The target was D,D-heptose 1,7-bisphosphate phosphatase from the Pseudomonas syringae group, in a sequence that may represent just one domain of the enzyme. The site was a patch of strand, helix and loop that mixed hydrophobic and charged side chains, and the binder was a nanobody of 124 residues.

Target sequence: MARHYSADLKGLWFVGDSKGDLQAALAVDAQPVLVLTGKGRKTMNGEVPTGTLIFDDLAAVAAELIHTSASLNN

Starting nanobody: QVQLVESGGGLVQAGDSLRVSCAGSGFTFSNSALGWFRQAPGKEREFVASISAFGRTVYADSVRGRFTISRDNAESMMYLQMNSLKPEDTAVYYCAASDYLSGPGRSPDLYDYWGQGTQVTVSS

Structure prediction before any mutation:
């Protein structure tokens, strides 16, 4: 195992606000991430892929990535 | 049936510490973002602190450095350790949970489930 290799959180977080964005993430084996700005609240009320991470906005996504990297970086 | 039950409130003196607790049931506690809010008489409910399912915490400016939010997923408990209490911390404290939100949330409308509240009174 690489010393802090974060599976990188499935390699790449693919962030969007629509069902199409989430499906695009799955198509490239990225981690689907939904933000609730823009179309996101509407998208959340529908069907979202299992394992989708949901955040208030893009700033919240960035803060979580920084936190998660710090937690794994030891 | 989802339930959130707060406990641990009471009357304390300014400068004292108090820990309030929230027991959750009826949902997947470990996957939920959790929060503490408070409401003083005649005021709107105000954000206090939130903790994500990933352990990241955010605090209102008025409590940062004095309050610590934590969670125990094995026991389905959330806690708020309140140190250096002030009379302006007097309020009913509510726990809240969102079973969809992955990060911490400051807005009450992000939370689906709410407790009945526990009274904290800080006298001078």
């Amino acid at each position: 195992m690489a010393r802090h290799y974060s599976a990188d959180l499935k390699g790449l977080w693919f962030v969007g606000d629509s069902k199409g964005d989430l499906q695009a993430a799955l198509a490239v084996d990225a981690q689907p991430v939904l933000v609730l700005t823009g179309k996101g609240r509407k998208t959340m009320n529908g069907e979202v892929p299992t394992g989708t991470l949901i955040f208030d906005d893009l700033a919240a996504v960035a803060a979580e990535l920084i936190h998660t990297s710090a937690s794994l970086n030891n | 049936q989802v339930q959130l039950v707060e406990s641990g409130g009471g009357l304390v003196q300014a400068g004292d510490s108090l820990r309030v607790s929230c027991a959750g049931s009826g949902f997947t506690f470990s996957n939920s973002a959790l929060g503490w809010f408070r409401q003083a008489p005649g005021k709107e409910r105000e954000f206090v602190a939130s903790i994500s399912a990933f352990g990241r915490t955010v605090y209102a400016d008025s409590v940062r450095g004095r309050f610590t939010i934590s969670r125990d997923n094995a026991e389905s408990m959330m806690y708020l350790q309140m140190n250096s209490l002030k009379p302006e911390d007097t309020a009913v404290y509510y726990c809240a949970a969102s079973d969809y939100l992955s990060g911490p949330g400051r807005s009450p409308d992000l939370y689906d489930y709410w407790g009945q509240g526990t009274q904290v009174t800080v006298s001078s």

All structures and binding effects described here were inferred by computation, and none was observed experimentally. Residues are numbered sequentially along each chain, without an antibody numbering scheme, and every edit was made in the nanobody.

At the start, the nanobody's CDR3 lay along the target strand carrying Leu53, Ile54 and Phe55 and reached the helical residues Arg41 and Met44. CDR2 met the target helix bearing Ala63, Glu64 and His67. Each mutant was built on, and compared with, the best design so far, here called the working design.

The first mutant was Leu101Lys, at a CDR3 leucine that packed against the target's Phe55. It was predicted to impair binding and was dropped. The model could not place the mutant with confidence, so the reason is uncertain, but a charged amine is probably a poor substitute for leucine beside an aromatic ring.

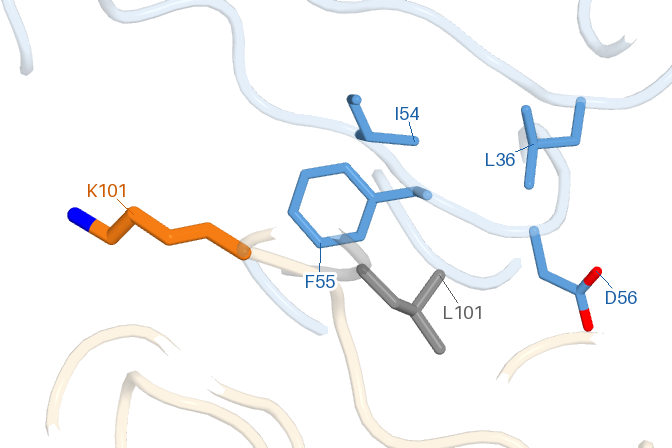
Leu101Lys laid onto the earlier design's pose, with the old side chain gray, the new one orange, and target residues Leu36, Ile54, Phe55 and Asp56 blue. Throughout, dashed lines are the polar contacts of just the one model drawn; a bond that most other predictions lack is treated as absent in the text.

Tyr100Arg replaced a CDR3 ring that rested on the target's Met44 and Ile54. Predicted binding was essentially unchanged, and the tyrosine stayed. Arginine retained only the Met44 contact. Elsewhere, the nanobody's Leu110 picked up target Leu36 while its Phe54 lost target Leu53, so gains and losses may have cancelled.

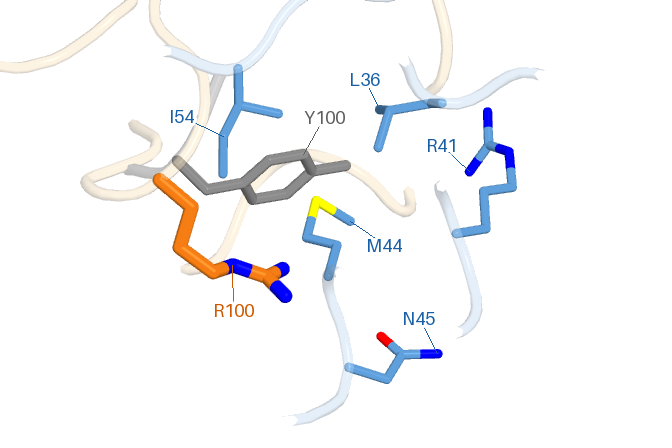
Tyr100Arg with the target's Leu36, Arg41, Met44, Asn45 and Ile54.

In CDR2, Arg56Met removed an arginine that lay across the target's Ala63, Glu64 and His67 and formed a salt bridge with Glu64. The edit was predicted to be tolerated, with no advantage, and was not kept. Methionine preserved the packing without the salt bridge, suggesting that a long side chain did much of the job. The nanobody's Gly103 also gained a backbone hydrogen bond to target Ile54, while its Phe54 lost one to His67.

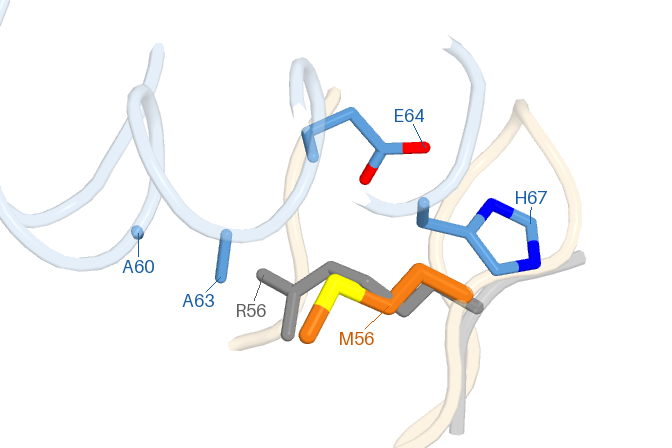
Arg56Met beside the target's Ala60, Ala63, Glu64 and His67.

Thr57Pro + Gly105Ser + Asp109Glu came together. Neither Thr57 in CDR2 nor Gly105 in CDR3 had a steady target contact, whereas Asp109 in CDR3 paired with the target's Arg41. The combination was predicted to boost binding greatly and became the working design.

Pro57 stayed clear of the target, Ser105 hydrogen-bonded to target Asp56, and Glu109 kept the salt bridge. The nanobody's Gly103 bonded backbone to backbone with target Ile54, and Leu110 settled against Leu36 and Arg41. In exchange, Phe54 lost its bond to target His67, Tyr100 left Ile54, and Leu101 left Phe55. CDR3 may have become better seated, but no single edit can be credited.

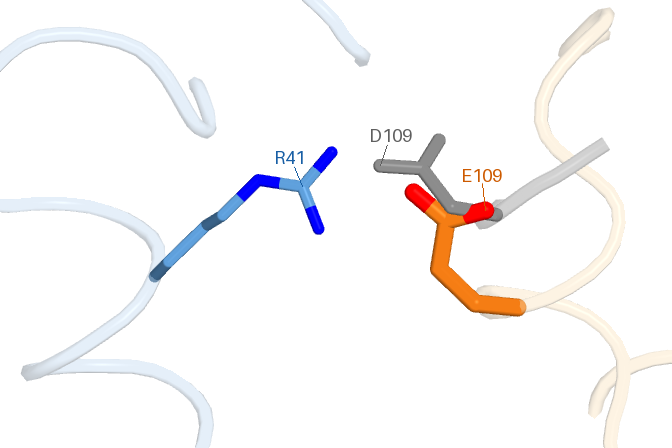
Asp109Glu with the target's Arg41.

Ser102Met altered a CDR3 serine that nestled against the target's Leu53 and Phe55 and hydrogen-bonded to the Ile54 backbone through both its main chain and its hydroxyl. By the model, this mutant was far less likely to bind, and it was discarded. No reliable pose emerged. Methionine lacks the hydroxyl and probably needed more room than the strand allowed.

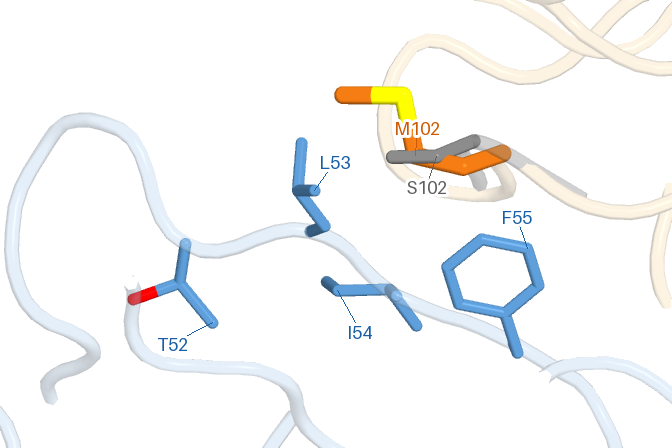
Ser102Met with target residues Thr52, Leu53, Ile54 and Phe55.

Leu110Ile moved the branch point of a CDR3 side chain that packed against the target's Leu36 and Arg41. The edit was predicted to be severely damaging, so leucine remained. Isoleucine only grazed Leu36 and lost Arg41. Since the two residues are similarly hydrophobic, the difference probably lay in shape, with leucine branching farther from the backbone.

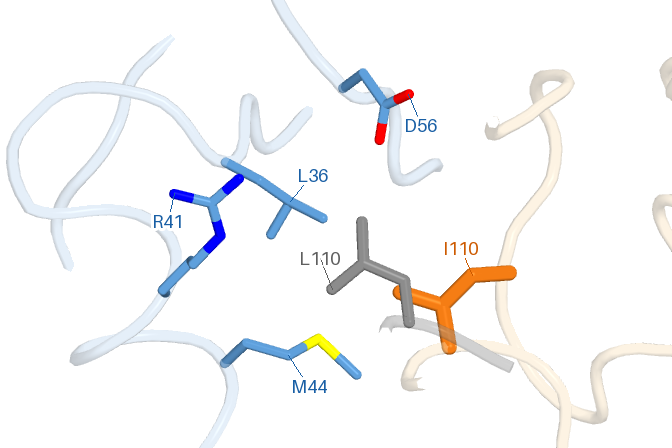
Leu110Ile among the target's Leu36, Arg41, Met44 and Asp56.

Ser102Leu returned to the serine that bonded to the target's Ile54 backbone between Leu53 and Phe55. It was predicted to diminish binding sharply and was set aside. Again the model found no dependable arrangement. Hydrophobic neighbors evidently did not make this a good place for a larger hydrophobic side chain.

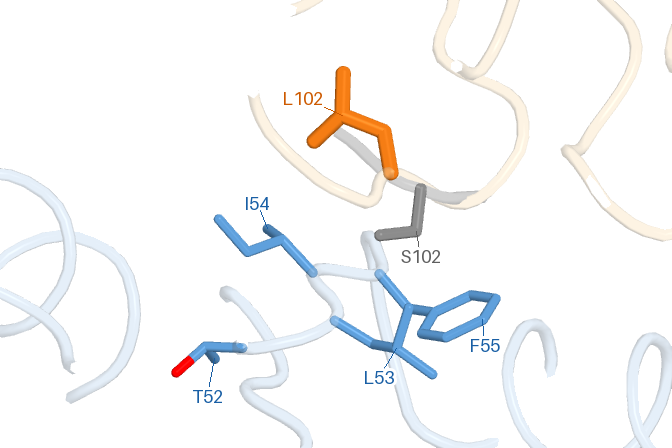
Ser102Leu beside the target's Thr52, Leu53, Ile54 and Phe55.

Ala53Ile enlarged a CDR2 residue that had no lasting contact with the target. This was predicted to improve binding, and it was carried forward. The isoleucine itself only brushed target Leu53, but the neighboring Phe54 now reached target Trp13, and Tyr100 regained target Ile54. Both Glu109 and Leu110 lost their contacts with target Arg41. The benefit may have been indirect, with the added bulk positioning the CDR2 phenylalanine.

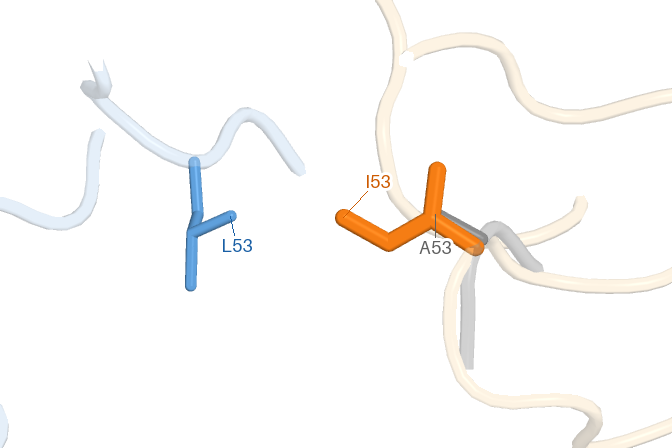
Ala53Ile with the target's Leu53.

Arg56Asn shortened the CDR2 arginine, which by now hydrogen-bonded to the target's Ala60 backbone as well as covering Ala63, Glu64 and His67 and pairing with Glu64. The mutant was less likely to bind, by the model, and was not adopted. Asparagine hydrogen-bonded to Glu64 and still touched His67, but lost Ala60, Ala63 and the salt bridge. Given that methionine had been tolerated in an earlier design, lost reach seemed a better explanation than lost charge alone.

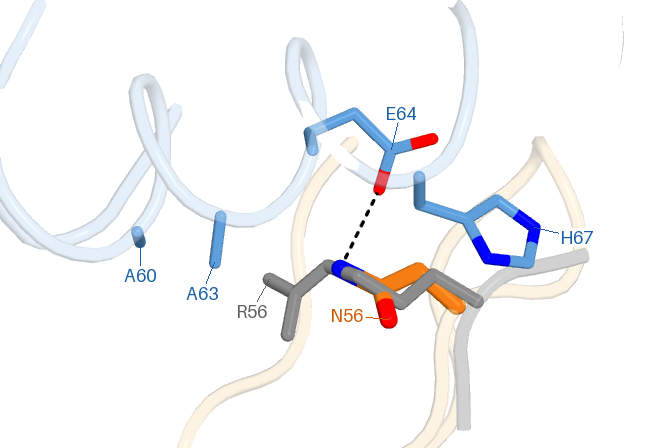
Ser-sized or larger, the two side chains of Arg56Asn are shown with the target's Ala60, Ala63, Glu64 and His67.

Ser52Lys put a positive charge on a CDR2 residue that hydrogen-bonded to the target's Glu64. It was predicted to impair binding heavily, and the serine was retained. The complex could not be modelled with confidence. Although lysine complements glutamate in charge, it was probably too long for a gap that a serine could span.

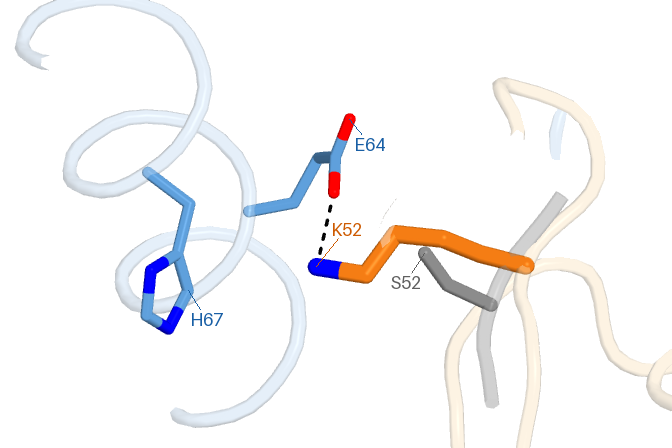
Ser52Lys near the target's Glu64 and His67.

Ser102Leu was then tried in the design carrying Ala53Ile, where the serine packed against the target's Leu53, Ile54 and Phe55 and bonded to the Ile54 backbone. Here it was predicted to be highly damaging and was rejected. Leucine touched only Ile54, with the hydrogen bonds gone. The nanobody's Leu101 slid from target Ile54 to Leu53, its Phe54 left Leu53, and both Phe54 and Arg56 made backbone bonds to target His67. The extra bulk seemed to have disrupted the pairing with the strand.

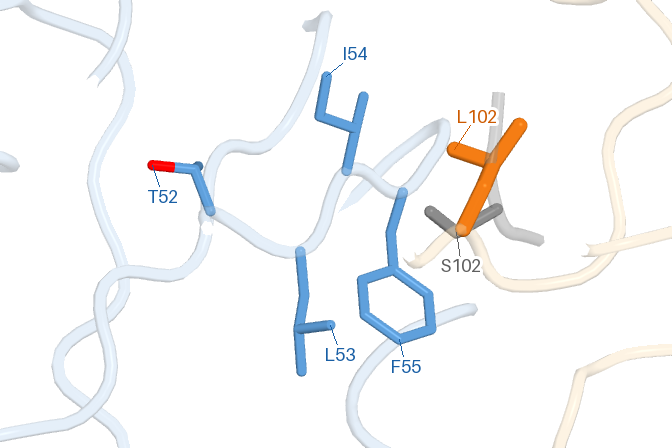
Ser102Leu in the Ala53Ile design, with the target's Thr52, Leu53, Ile54 and Phe55.

Phe54Trp + Gly103Ser + Ser105Thr enlarged three interface residues. Phe54 in CDR2 had packed against the target's Trp13, Leu53 and Glu64, while in CDR3 Gly103 had bonded to the target's Ile54 backbone and Ser105 to Asp56. Together the edits were predicted to diminish binding greatly, and none was kept.

Tryptophan added target Phe55 to the existing contacts, and threonine kept the Asp56 bond. Ser103 touched Phe55 and bonded to the Asp56 backbone, but no longer paired with Ile54. The nanobody's Arg56 also lost target Ala60, and Ser102 lost Phe55. Crowding near the strand is plausible, though the cause cannot be assigned to one edit.

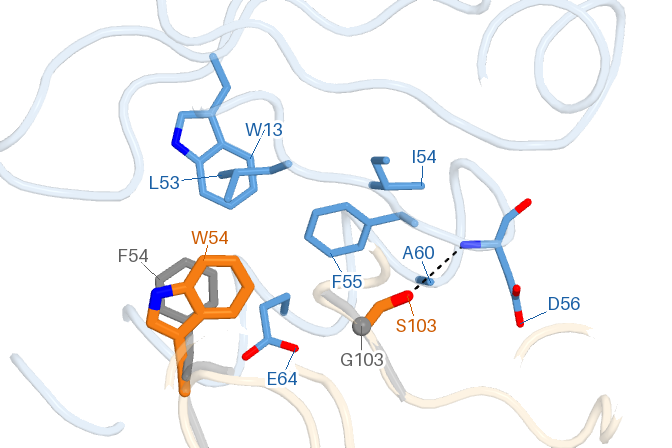
Phe54Trp and Gly103Ser with the target's Trp13, Leu53, Ile54, Phe55, Asp56, Ala60 and Glu64.

Ser102Asp placed a short acidic side chain where the serine lay along target residues Leu53 to Phe55 and bonded to Ile54. It was predicted to impair binding, though less severely than methionine or leucine, and was dropped. Aspartate preserved the hydrogen bonds to Ile54 but packed only against Leu53, while the nanobody's Glu109 regained target Arg41. Keeping those bonds probably limited the harm, but a charge seemed ill suited to the hydrophobic surroundings.

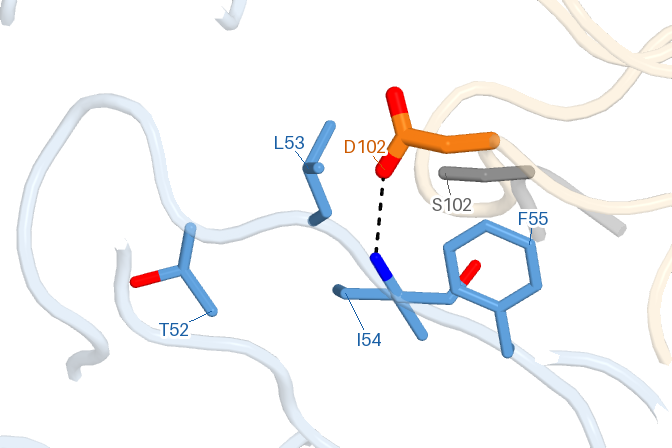
Ser102Asp with the target's Thr52, Leu53, Ile54 and Phe55.

Pro104Leu changed a CDR3 proline that only skimmed the target's Asp56 and Glu64. The model made this mutant much less likely to bind, so proline stayed. Leucine formed a backbone hydrogen bond with target Ile54, which does not explain the loss. The proline ring may have mattered for holding the loop in shape.

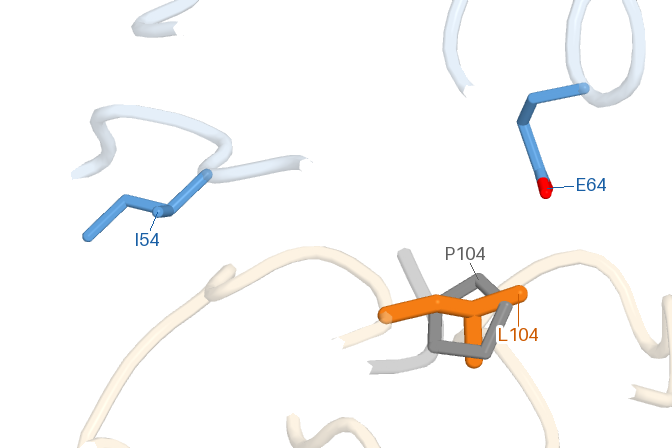
Pro104Leu, with the old binder laid onto the new pose, near the target's Ile54 and Glu64.

Tyr100Arg was revisited in the current working design, where the tyrosine touched the target's Met44 and Ile54. This time it was predicted to be advantageous, and it joined the working design. Arginine again packed only against Met44, but the nanobody's Glu109 and Leu110 both recovered their contacts with target Arg41. The gain probably came from restoring what had been lost with Ala53Ile, which could explain why the same edit had made no difference in the starting design.

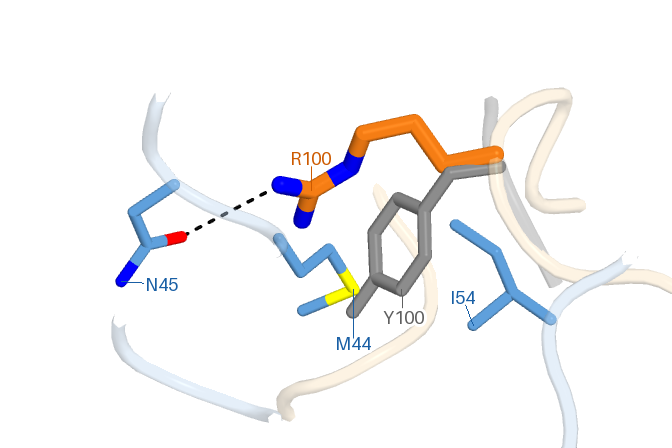
Tyr100Arg with the target's Met44, Asn45 and Ile54.

Ser52Arg offered the target's Glu64 a guanidinium group in place of the serine hydroxyl that bonded to it. A large drop in binding was predicted, and the edit was abandoned. As with lysine, there was no trustworthy pose, consistent with too little space for a long basic side chain.

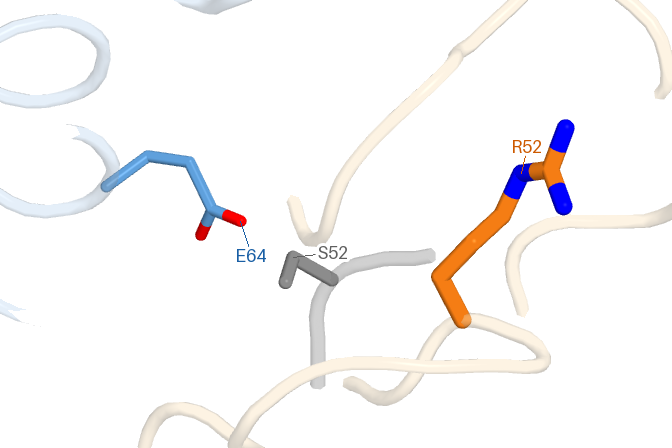
Ser52Arg with the target's Glu64.

Ser102Ile introduced a branched side chain at the serine that hugged the target's Leu53, Ile54 and Phe55 and bonded to the Ile54 backbone. It was predicted to impair binding drastically and was not retained. Isoleucine touched only Ile54, without hydrogen bonds, and the whole nanobody shifted. Its Phe54 moved from target Leu53 to His67 and Thr68, Leu101 reached target Gly51, Arg100 left Met44, and Leu110 left Arg41. The serine thus appeared to anchor the wider interface.

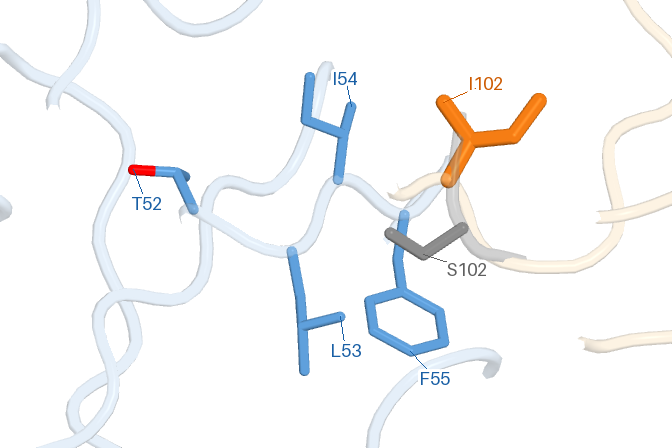
Ser102Ile beside the target's Thr52, Leu53, Ile54 and Phe55.

Phe54Tyr + Arg56Lys + Leu110Gly involved both loops. Phe54 had rested on the target's Trp13, Leu53 and Glu64, Arg56 had spanned the helix from Ala60 to His67 and paired with Glu64, and Leu110 had packed against Leu36 and Arg41. The set was predicted to be very damaging, leaving the working design unchanged.

Tyrosine kept the phenylalanine's contacts, and lysine kept the helix packing but lost the salt bridge and the Ala60 bond. Glycine made no steady contact, and the nanobody's Glu109 parted from target Arg41. The earlier Leu110Ile result makes the missing leucine a suspect, but these edits were not separated.

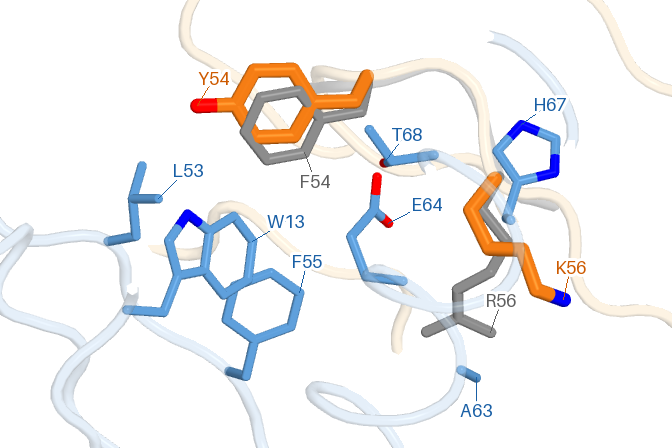
Phe54Tyr and Arg56Lys with the target's Trp13, Leu53, Phe55, Ala63, Glu64, His67 and Thr68.

The best design overall carried Ala53Ile + Thr57Pro + Tyr100Arg + Gly105Ser + Asp109Glu. Its interface was modelled with confidence, and it was predicted to bind far better than the starting nanobody.

Final nanobody: QVQLVESGGGLVQAGDSLRVSCAGSGFTFSNSALGWFRQAPGKEREFVASISIFGRPVYADSVRGRFTISRDNAESMMYLQMNSLKPEDTAVYYCAASDRLSGPSRSPELYDYWGQGTQVTVSS

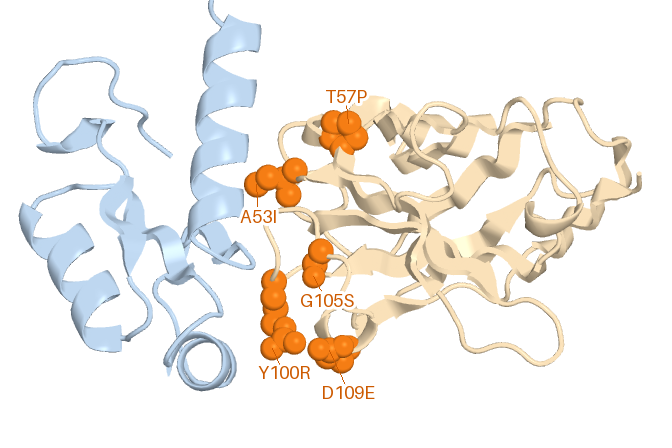
The whole final complex, with the target pale blue, the nanobody pale orange, and side chains that differ from the start as orange spheres.

Above all, the predictions favored a CDR3 paired with the target's strand at Ile54 through the backbones of Ser102 and Gly103. Position 102 needed a small, neutral, hydrogen-bonding side chain, and position 104 preferred proline to leucine. Around this core, the nanobody's Leu101 packed against target Ile54, Arg100 lay on Met44, and Ser105 bonded to Asp56. Leucine at 110 suited target Leu36 and Arg41, alongside an acidic residue at 109 to pair with Arg41.

In CDR2, the predictions favored a small serine at 52 facing target Glu64, isoleucine at 53, and a long side chain at 56 across the helix, with Phe54 retained against target Trp13 and Leu53. They argued against bulk or negative charge at 102, long basic residues at 52, lysine at 101, shortening 56 to asparagine, and even the seemingly conservative isoleucine at 110.